# Designing a minibinder for a LysR-type protein

The target is a bacterial HTH LysR-type domain-containing protein.

Target sequence: MREFVMDLKVKWWLEKDGGLVLGKGRCMLLEAIDQQGSLREAARICGISYRAAWGKLRASEERLGEALAKSQPGKRGMKITPRARQLLKVFHSIDQKLEEATAAIVKKSLEE

Starting binder sequence: MKSLSYRVEISVVITDPGFEIIVEVEVTDDDGNTATLRKKRNVFDPGKLVDEVVKLAAEALREMIEEAK

Predicted structure:
Amino acid sequence: MREFVMDLKVKWWLEKDGGLVLGKGRCMLLEAIDQQGSLREAARICGISYRAAWGKLRASEERLGEALAKSQPGKRGMKITPRARQLLKVFHSIDQKLEEATAAIVKKSLEE
Amino acid sequence: MKSLSYRVEISVVITDPGFEIIVEVEVTDDDGNTATLRKKRNVFDPGKLVDEVVKLAAEALREMIEEAK
């Protein structure tokens, strides 16, 4: 058999009570907050409005029942929580392992 | 020669206690024909979540590729 072309797209997310808690977009937002220390700058990087970024963050926190980012008292800026950092590590681990496993499966199928 | 497109969607549901992993794999051919496979697994140990997600997704994808041949 000659070859056949294969395209693969993988998407995954965390949910609770029928609502999104975290997916790729919200993980990118949390990472941007971690890097910039500012929700406004993180929103800019993610290509969404400041208000949309607030809404997405608060929706995830409400569903999870835990804070993911906090304003710093007496200062401008925002900091992700240890819980958010833990969730980011889990998401990165899943992303990496999924990519490795799915790529290996596709490669093997192309070998006939 | 046949061109196939695969889409793997994975939902990890917090169920208190534990998690439910739902994997759906869809294959589409050049003519727009589709087939779908869905697998579920409950995981109670948070320390095993990452490995179980990857394992179930890989199992589902591998099975769909074999069925599409």

All structures and outcomes described here are model predictions, and none was measured in an experiment.

## 1. Ser5Thr and Leu61His

In the binder, Ser5Thr with Leu61His was predicted to be a strongly affinity-reducing change, so the starting design remained the current lead. Leu61, on the binder's helix, had rested against target Leu8, Thr102 and Ile105. Histidine kept those neighbours, but its polar ring probably suited this largely nonpolar patch poorly. Thr5, on the binder's first strand, only grazed target Asp7 and Lys9, and binder Ser11 lost its hydrogen bond to target Glu15. Neither mutation was tested alone.

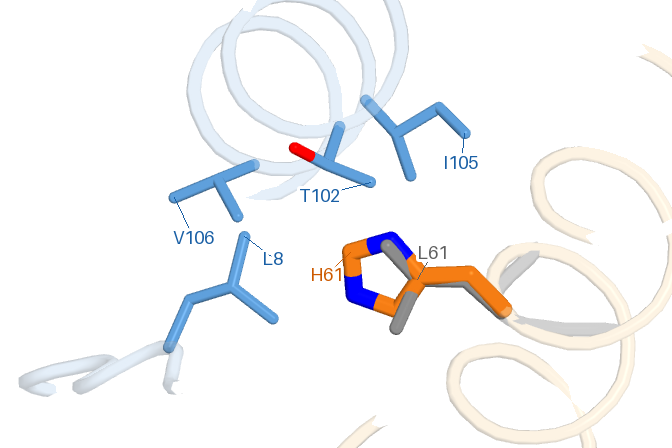
Leu61His beside target Leu8, Thr102, Ile105 and Val106, with the old side chain in gray, the new one in orange and target residues in blue. In every panel, a dashed line is a polar contact in that particular model; only those that persist from model to model count as bonds in the text.

## 2. Ser11Gly

Carrying Ser11Gly, the modelled complex appeared about as stable as the current lead, which was retained. Ser11, on the first strand, had lain against target Trp13 and hydrogen-bonded to Glu15. Glycine hardly reached either, suggesting that the serine's contacts brought little net benefit.

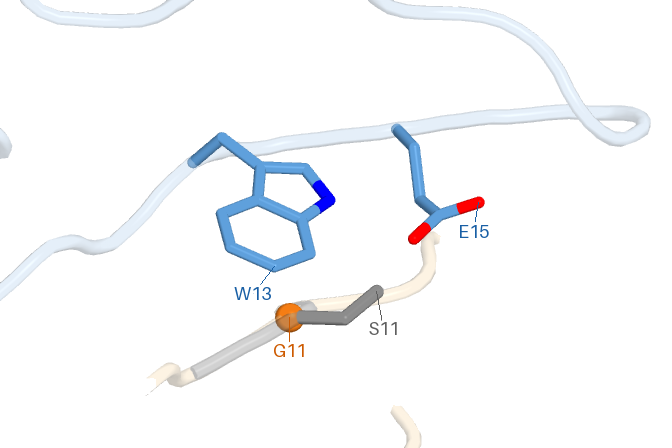
Ser11Gly beside target Trp13 and Glu15.

## 3. Ser11Thr

Relative to the current lead, Ser11Thr was predicted to bind about the same and was not kept. Threonine leaned on target Glu15 without the hydrogen bond and gave up the contact with Trp13. Its branched side chain generally suits strands, but showed no net advantage here.

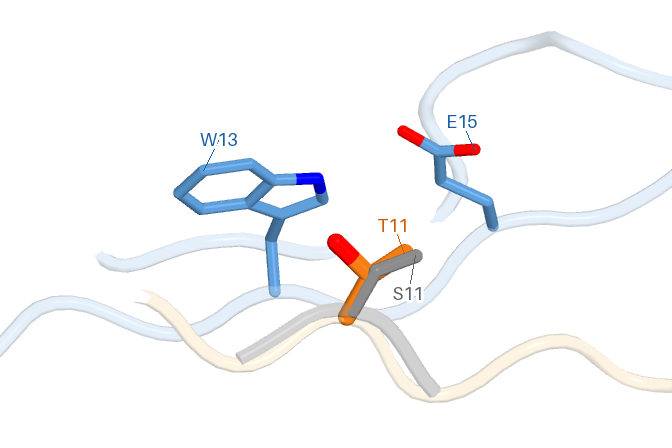
Ser11Thr with target Trp13 and Glu15.

## 4. Ile10His, Ser11Ile and Val50Thr

The variant with Ile10His, Ser11Ile and Val50Thr was expected to bind far less tightly than the current lead and was discarded. On the first strand, His10 kept the backbone hydrogen bonds to target Lys11 and Trp13 and the contact with Trp12, but lost isoleucine's contact with Leu98. Ile11 touched target Trp13 and Glu15. On the helix, Thr50 held on to target Ile94 but left Ser93.

The binder also shifted, and its Asp51 lost a salt bridge to target Lys97. Making two hydrophobic positions more polar plausibly loosened the fit, though the mutations' effects cannot be separated.

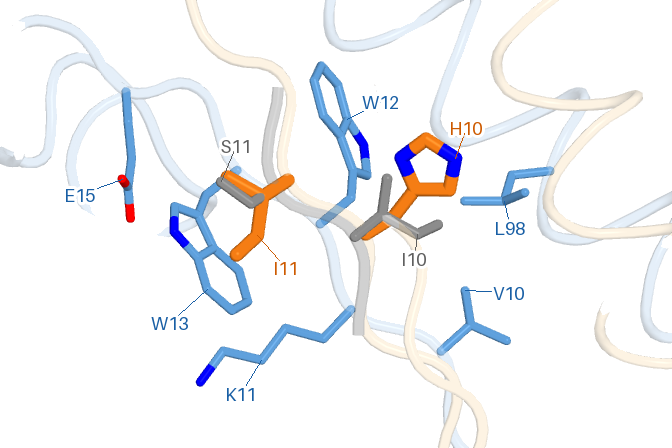
Ile10His and Ser11Ile near target Val10, Lys11, Trp12, Trp13, Glu15 and Leu98.

## 5. Ser11Ala

Ser11Ala was predicted to be an affinity-enhancing change, and this variant became the current lead. Alanine stayed against target Trp13 while giving up the hydrogen bond to Glu15. A methyl group may cover the ring without the cost of stripping water from a hydroxyl. That reading also fits glycine and threonine, which lost most or all of the ring contact and brought no gain.

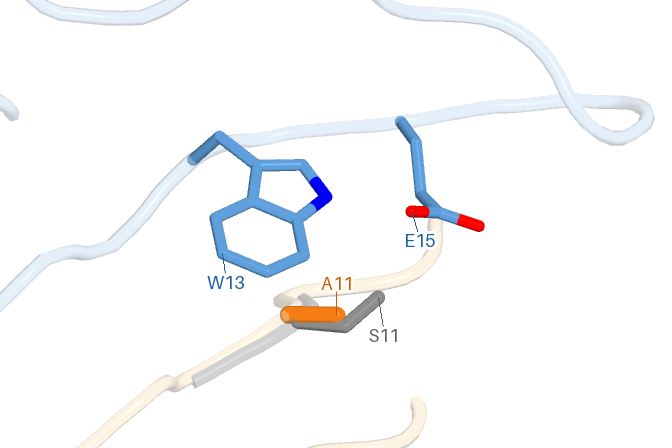
Ser11Ala next to target Trp13 and Glu15.

## 6. Ser5Leu, Glu9Tyr and Ala11Gly

With Ser5Leu, Glu9Tyr and Ala11Gly, all on the first strand, the computed complex appeared less stable than the current lead, and the variant was dropped. Leu5 made fuller contact than serine, reaching target Asp7 and Lys9, while Tyr9 lay against target Trp13 as glutamate had. Gly11 largely lost alanine's contact with that ring. Since glycine had only matched serine, losing the alanine could explain the decline, although the other mutations may have contributed.

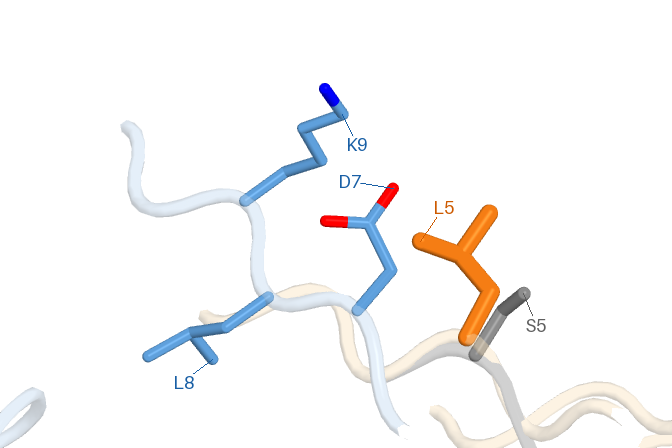
Ser5Leu beside target Asp7, Leu8 and Lys9.

## 7. Ser3His and Tyr6Phe

Relative to the current lead, Ser3His with Tyr6Phe was predicted to bind better, and both first-strand mutations were carried forward. His3 settled against target Val5, which serine had only brushed. Phe6 kept tyrosine's contact with target Met6 and its backbone hydrogen bonds to Asp7 and Lys9.

Elsewhere, binder Leu4 and Lys69 gained contact with target Phe4. Lys69 also met target Ser109 but lost a salt bridge to Glu112, and binder Ile65 left target Met6. Both fuller coverage at position 3 and the removal of a hydroxyl from nonpolar surroundings at position 6 are plausible causes.

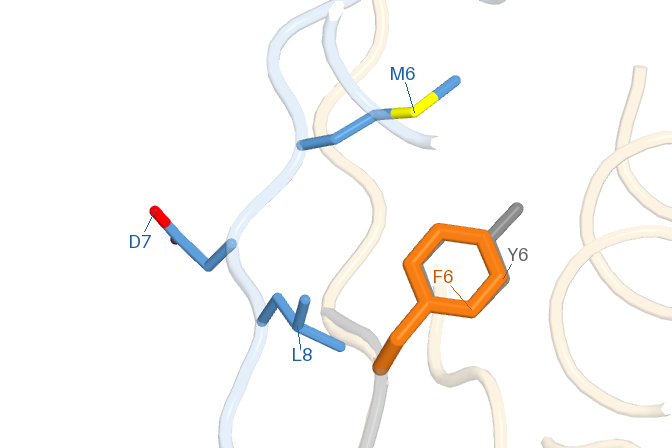
Tyr6Phe with target Met6, Asp7 and Leu8.

## 8. Leu4Trp and Ala58Trp

The variant with Leu4Trp and Ala58Trp was expected to bind much less tightly than the current lead and was rejected. On the strand, Trp4 preserved leucine's backbone pairing and its contact with target Phe4. On the helix, Ala58 had scarcely reached target Ile105, whereas Trp58 pressed against Ala101, Ala104 and Ile105.

Nearby, binder Leu61 lost target Thr102 and binder Arg62 lost target Ile105. One or both bulky rings may have disturbed the seating of the helix, at a cost that the new contacts did not repay.

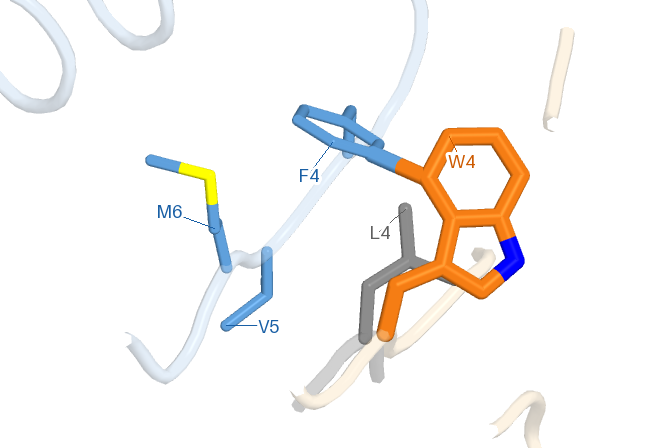
Leu4Trp near target Phe4, Val5 and Met6.

## 9. Met1His and Lys2Arg

Met1His with Lys2Arg was computed to be a roughly affinity-neutral change and was not adopted. At the binder's N-terminus, His1 gained a hydrogen bond to target Glu3 but lost methionine's contact with Phe4. Arg2, like lysine, paired its backbone with target Glu3 and Val5 and touched Phe4, but it came close to the target's own positively charged Arg2. Small gains and losses may have cancelled.

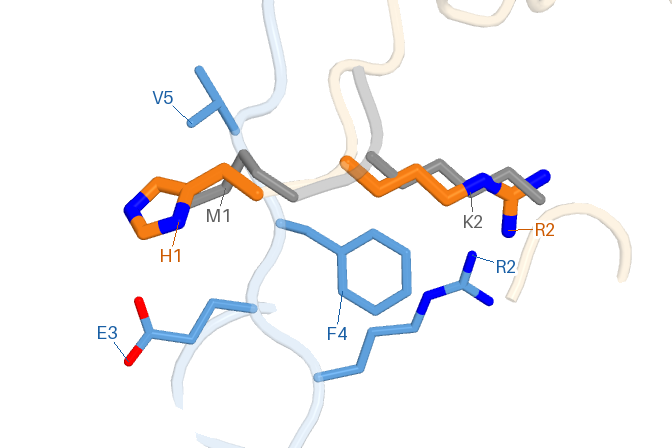
Met1His and Lys2Arg alongside target Arg2, Glu3, Phe4 and Val5.

## 10. Leu4Asn and Phe6Ile

Carrying Leu4Asn and Phe6Ile, the predicted complex appeared less stable than the current lead, so neither was kept. Asn4 still touched target Phe4 but lost the backbone hydrogen bond to Val5. Ile6 contacted target Leu8 in place of Met6, and binder Met1 left target Phe4. Asparagine is polar and a poor strand former, so it may have frayed the pairing, but losing the aromatic ring at position 6 could also have mattered.

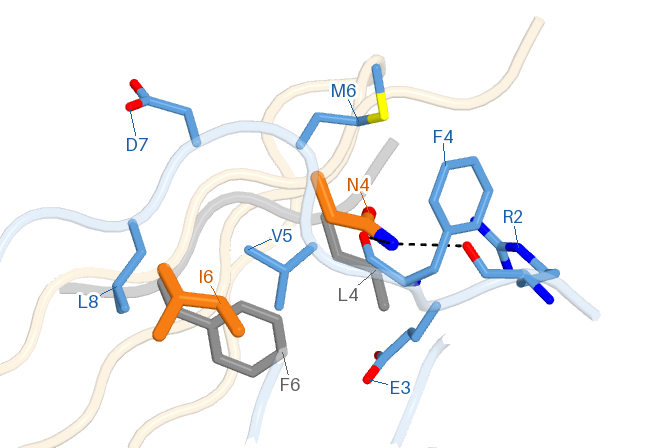
Leu4Asn and Phe6Ile along the target segment from Arg2 to Leu8.

## 11. Lys40Glu, Arg62Leu and Lys69Met

Compared with the current lead, Lys40Glu, Arg62Leu and Lys69Met together gave about the same predicted binding and were set aside. Position 40, on the third strand, had no lasting contact with the target with either charge. On the helix, Leu62 only skimmed target Ile105, where arginine had rested. At the C-terminus, Met69 stayed against target Phe4 and Ser109 but lost the hydrogen bond to the Ser109 backbone. Either these losses were minor, or renewed contact between binder Ile65 and target Met6 helped offset them.

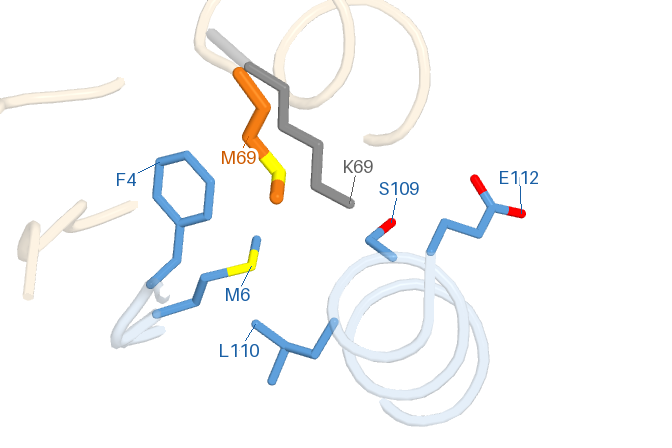
Lys69Met among target Phe4, Met6, Ser109, Leu110 and Glu112.

## 12. Val53Ile and Lys69Leu

The variant with Val53Ile and Lys69Leu was expected to bind about as well as the current lead, which stayed in place. On the helix, Ile53 kept valine's contact with target Ile94 and extended to Leu98. Leu69 lay against target Phe4 and Met6 but lost both the contact and the hydrogen bond with Ser109. Added hydrophobic contact may have balanced that loss, or both changes may have mattered little.

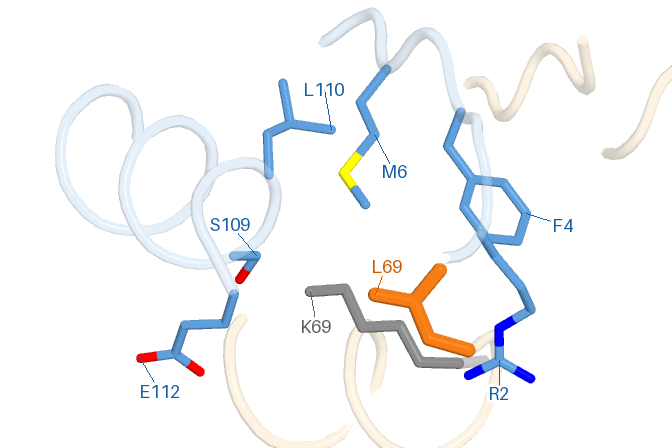
Lys69Leu among target Arg2, Phe4, Met6, Ser109, Leu110 and Glu112.

## 13. Ser5Arg, Glu9Ile and Val54Met

Ser5Arg, Glu9Ile and Val54Met together were predicted to reduce affinity sharply and were discarded. Each position kept its neighbours: Arg5 grazed target Asp7, Ile9 touched target Trp13, and Met54, on the helix, met target Lys97 and Leu98. Binder Asp51 lost its salt bridge to target Lys97, while binder His3 gained a hydrogen bond to target Asp7. The longer methionine may have fitted poorly between the helices, but the contacts do not explain so large a drop.

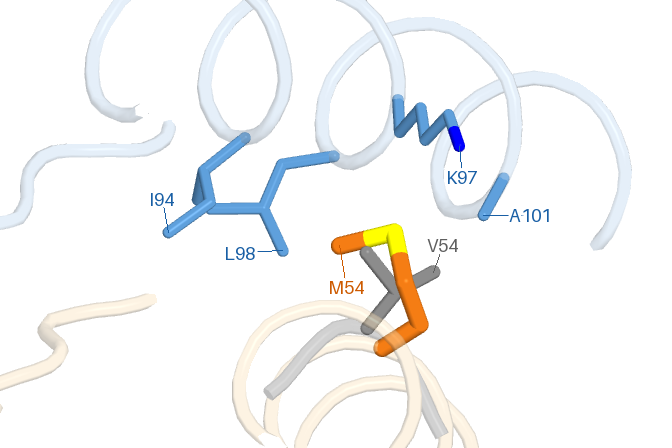
Val54Met beside target Ile94, Lys97, Leu98 and Ala101.

## 14. Ala11Arg and Leu61Phe

With Ala11Arg and Leu61Phe, the modelled complex appeared about as stable as the current lead, and neither was retained. Arg11 kept the contact with target Trp13 and added a salt bridge to Glu15. Phe61 kept leucine's contacts with target Leu8, Thr102 and Ile105 and added Val106. The extra contacts brought no net gain, perhaps because of the costs of desolvating charges and fitting a larger ring. The contrast with the His61 variant hints that this patch prefers nonpolar side chains.

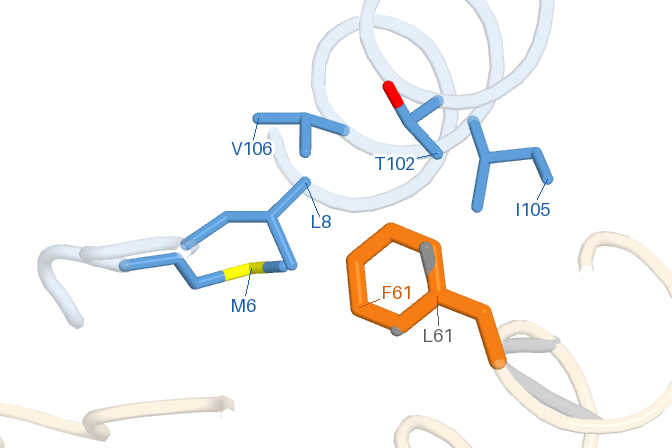
Leu61Phe among target Met6, Leu8, Thr102, Ile105 and Val106.

## 15. Phe6Tyr and Ala11Ser

Relative to the current lead, Phe6Tyr with Ala11Ser was predicted to bind worse, so Phe6 and Ala11 stayed. Each mutation restored a hydroxyl of the starting design. Tyr6 made the same contacts as phenylalanine, and Ser11 regained its hydrogen bond to target Glu15, but binder Leu4 and Lys69 lost contact with target Phe4. The result agreed with the earlier preference for alanine over serine, leaving tyrosine's own share uncertain.

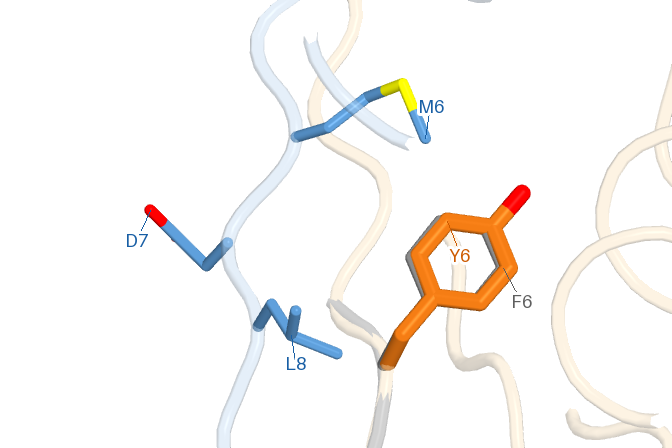
Phe6Tyr next to target Met6, Asp7 and Leu8.

## 16. Phe6Tyr and Val8Tyr

The variant with Phe6Tyr and Val8Tyr was expected to bind less tightly than the current lead and was dropped. Both strand positions kept their backbone pairing, and Tyr6 still touched target Met6. Where Val8 had rested on target Val10, Tyr8 also reached Leu8, Leu98 and Thr102. Meanwhile, binder Lys69 came away from target Phe4 and Ser109. Extra bulk or partly buried hydroxyls may have unsettled the fit. Tyr6 had now appeared in two variants with weaker predicted binding, each time with another mutation.

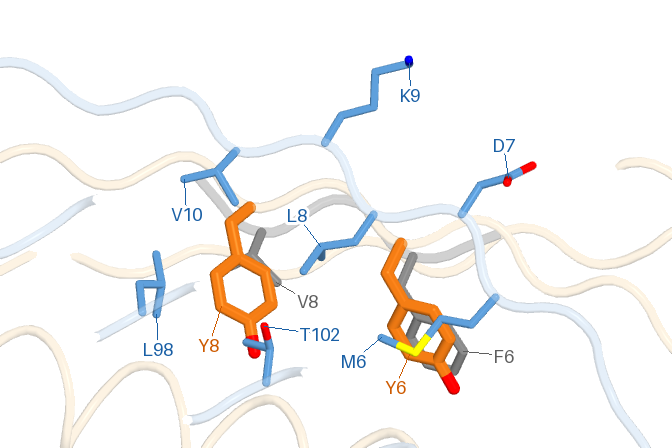
Val8Tyr and Phe6Tyr with target Met6 through Val10, Leu98 and Thr102.

## 17. Lys2Arg, Val50Glu and Val53Ile

Lys2Arg, Val50Glu and Val53Ile together were predicted to enhance affinity, and this variant became the current lead. Arg2 kept lysine's contacts with target Glu3, Phe4 and Val5. Glu50 retained valine's contacts with target Ser93 and Ile94, added a hydrogen bond to Ser93, and took over the salt bridge to target Lys97 from binder Asp51. Ile53 again reached target Leu98, and binder Ile65 gained contact with target Val106.

Glutamate seems well suited here, with methylene groups for the nonpolar neighbour and a carboxylate for the polar ones. The other two mutations had appeared in neutral variants, but none of the three was tested alone, so the gain belongs to the set.

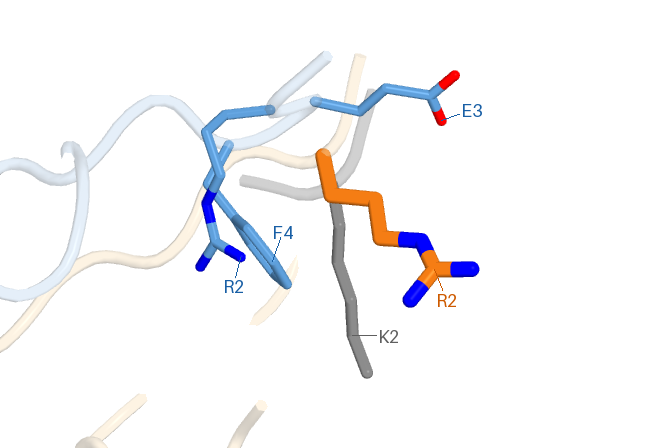
Lys2Arg beside target Arg2, Glu3 and Phe4.

## 18. Ile10Asp and Val12Leu

Carrying Ile10Asp and Val12Leu, the computed complex appeared far less stable than the current lead, and the variant was rejected. Ile10 had lain against target Trp12 and Leu98, and Val12 against target Trp12 and Leu14, while their backbones paired with target Lys11, Trp13 and Glu15. The binder now docked differently, and neither new residue held a consistent contact. A charge in this hydrophobic site is the likelier cause, especially as aspartate also disfavours strands, though Leu12 may have contributed.

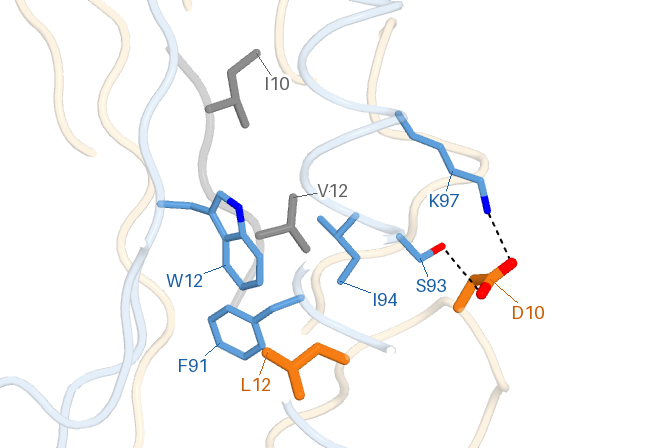
Ile10Asp and Val12Leu, with the old binder superimposed on the new pose, and target Trp12, Phe91, Ser93, Ile94 and Lys97.

## 19. Val8Ile

Relative to the current lead, Val8Ile was predicted to bind about the same and was not kept. Isoleucine preserved the backbone hydrogen bonds to target Lys9 and Lys11 and the contact with Val10. Both it and binder Phe6 also reached target Leu8. The site apparently had room for one more carbon but gained little from it.

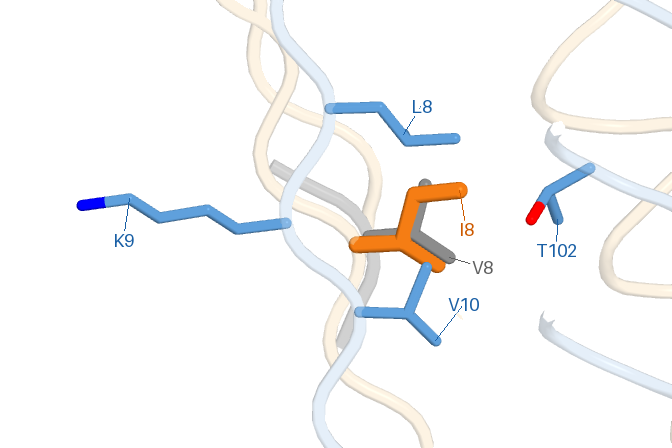
Val8Ile near target Leu8, Lys9, Val10 and Thr102.

## The final design

The best design was variant 17, which carried Lys2Arg, Ser3His, Tyr6Phe, Ser11Ala, Val50Glu and Val53Ile. It was predicted to bind far better than the starting design, and its interface was modelled with confidence.

Final binder sequence: MRHLSFRVEIAVVITDPGFEIIVEVEVTDDDGNTATLRKKRNVFDPGKLEDEIVKLAAEALREMIEEAK

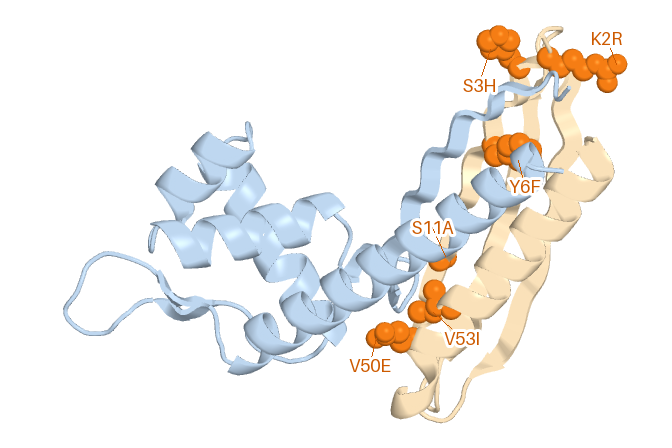
The whole final complex, with the target in pale blue, the binder in pale orange and the side chains that differ from the start as orange spheres.

## What this target wants from a binder

The predictions favour a binder strand whose backbone pairs with the target from Glu3 to Glu15, supported by hydrophobic side chains. Binder Leu4 and Phe6 cover the region of target Phe4 and Met6, valine or isoleucine at position 8 meets target Val10, and binder Ile10 and Val12 cover target Trp12, Leu14 and Leu98. Alanine is favoured at position 11, against target Trp13, and was the only gain traced to a single mutation. Binder His3, against target Val5, was favoured together with Phe6.

On the binder's helix, the predictions favour moderately sized nonpolar residues: Ile53 and Val54 near target Leu98, leucine or perhaps phenylalanine at position 61 near target Leu8 and Ile105, and Ile65 near target Val106. The best combination also placed glutamate at position 50, beside target Ser93 and Lys97. The binder's termini tolerated several substitutions.

The predictions disfavour variants with polar or charged residues at binder positions 4, 10 or 61, tyrosine at 6, or much larger side chains at 4, 8, 54 or 58, although all these warnings come from combined mutations. Extra contacts alone were a poor guide, and they are best sought where they leave the strand pairing and the fit of the helix intact.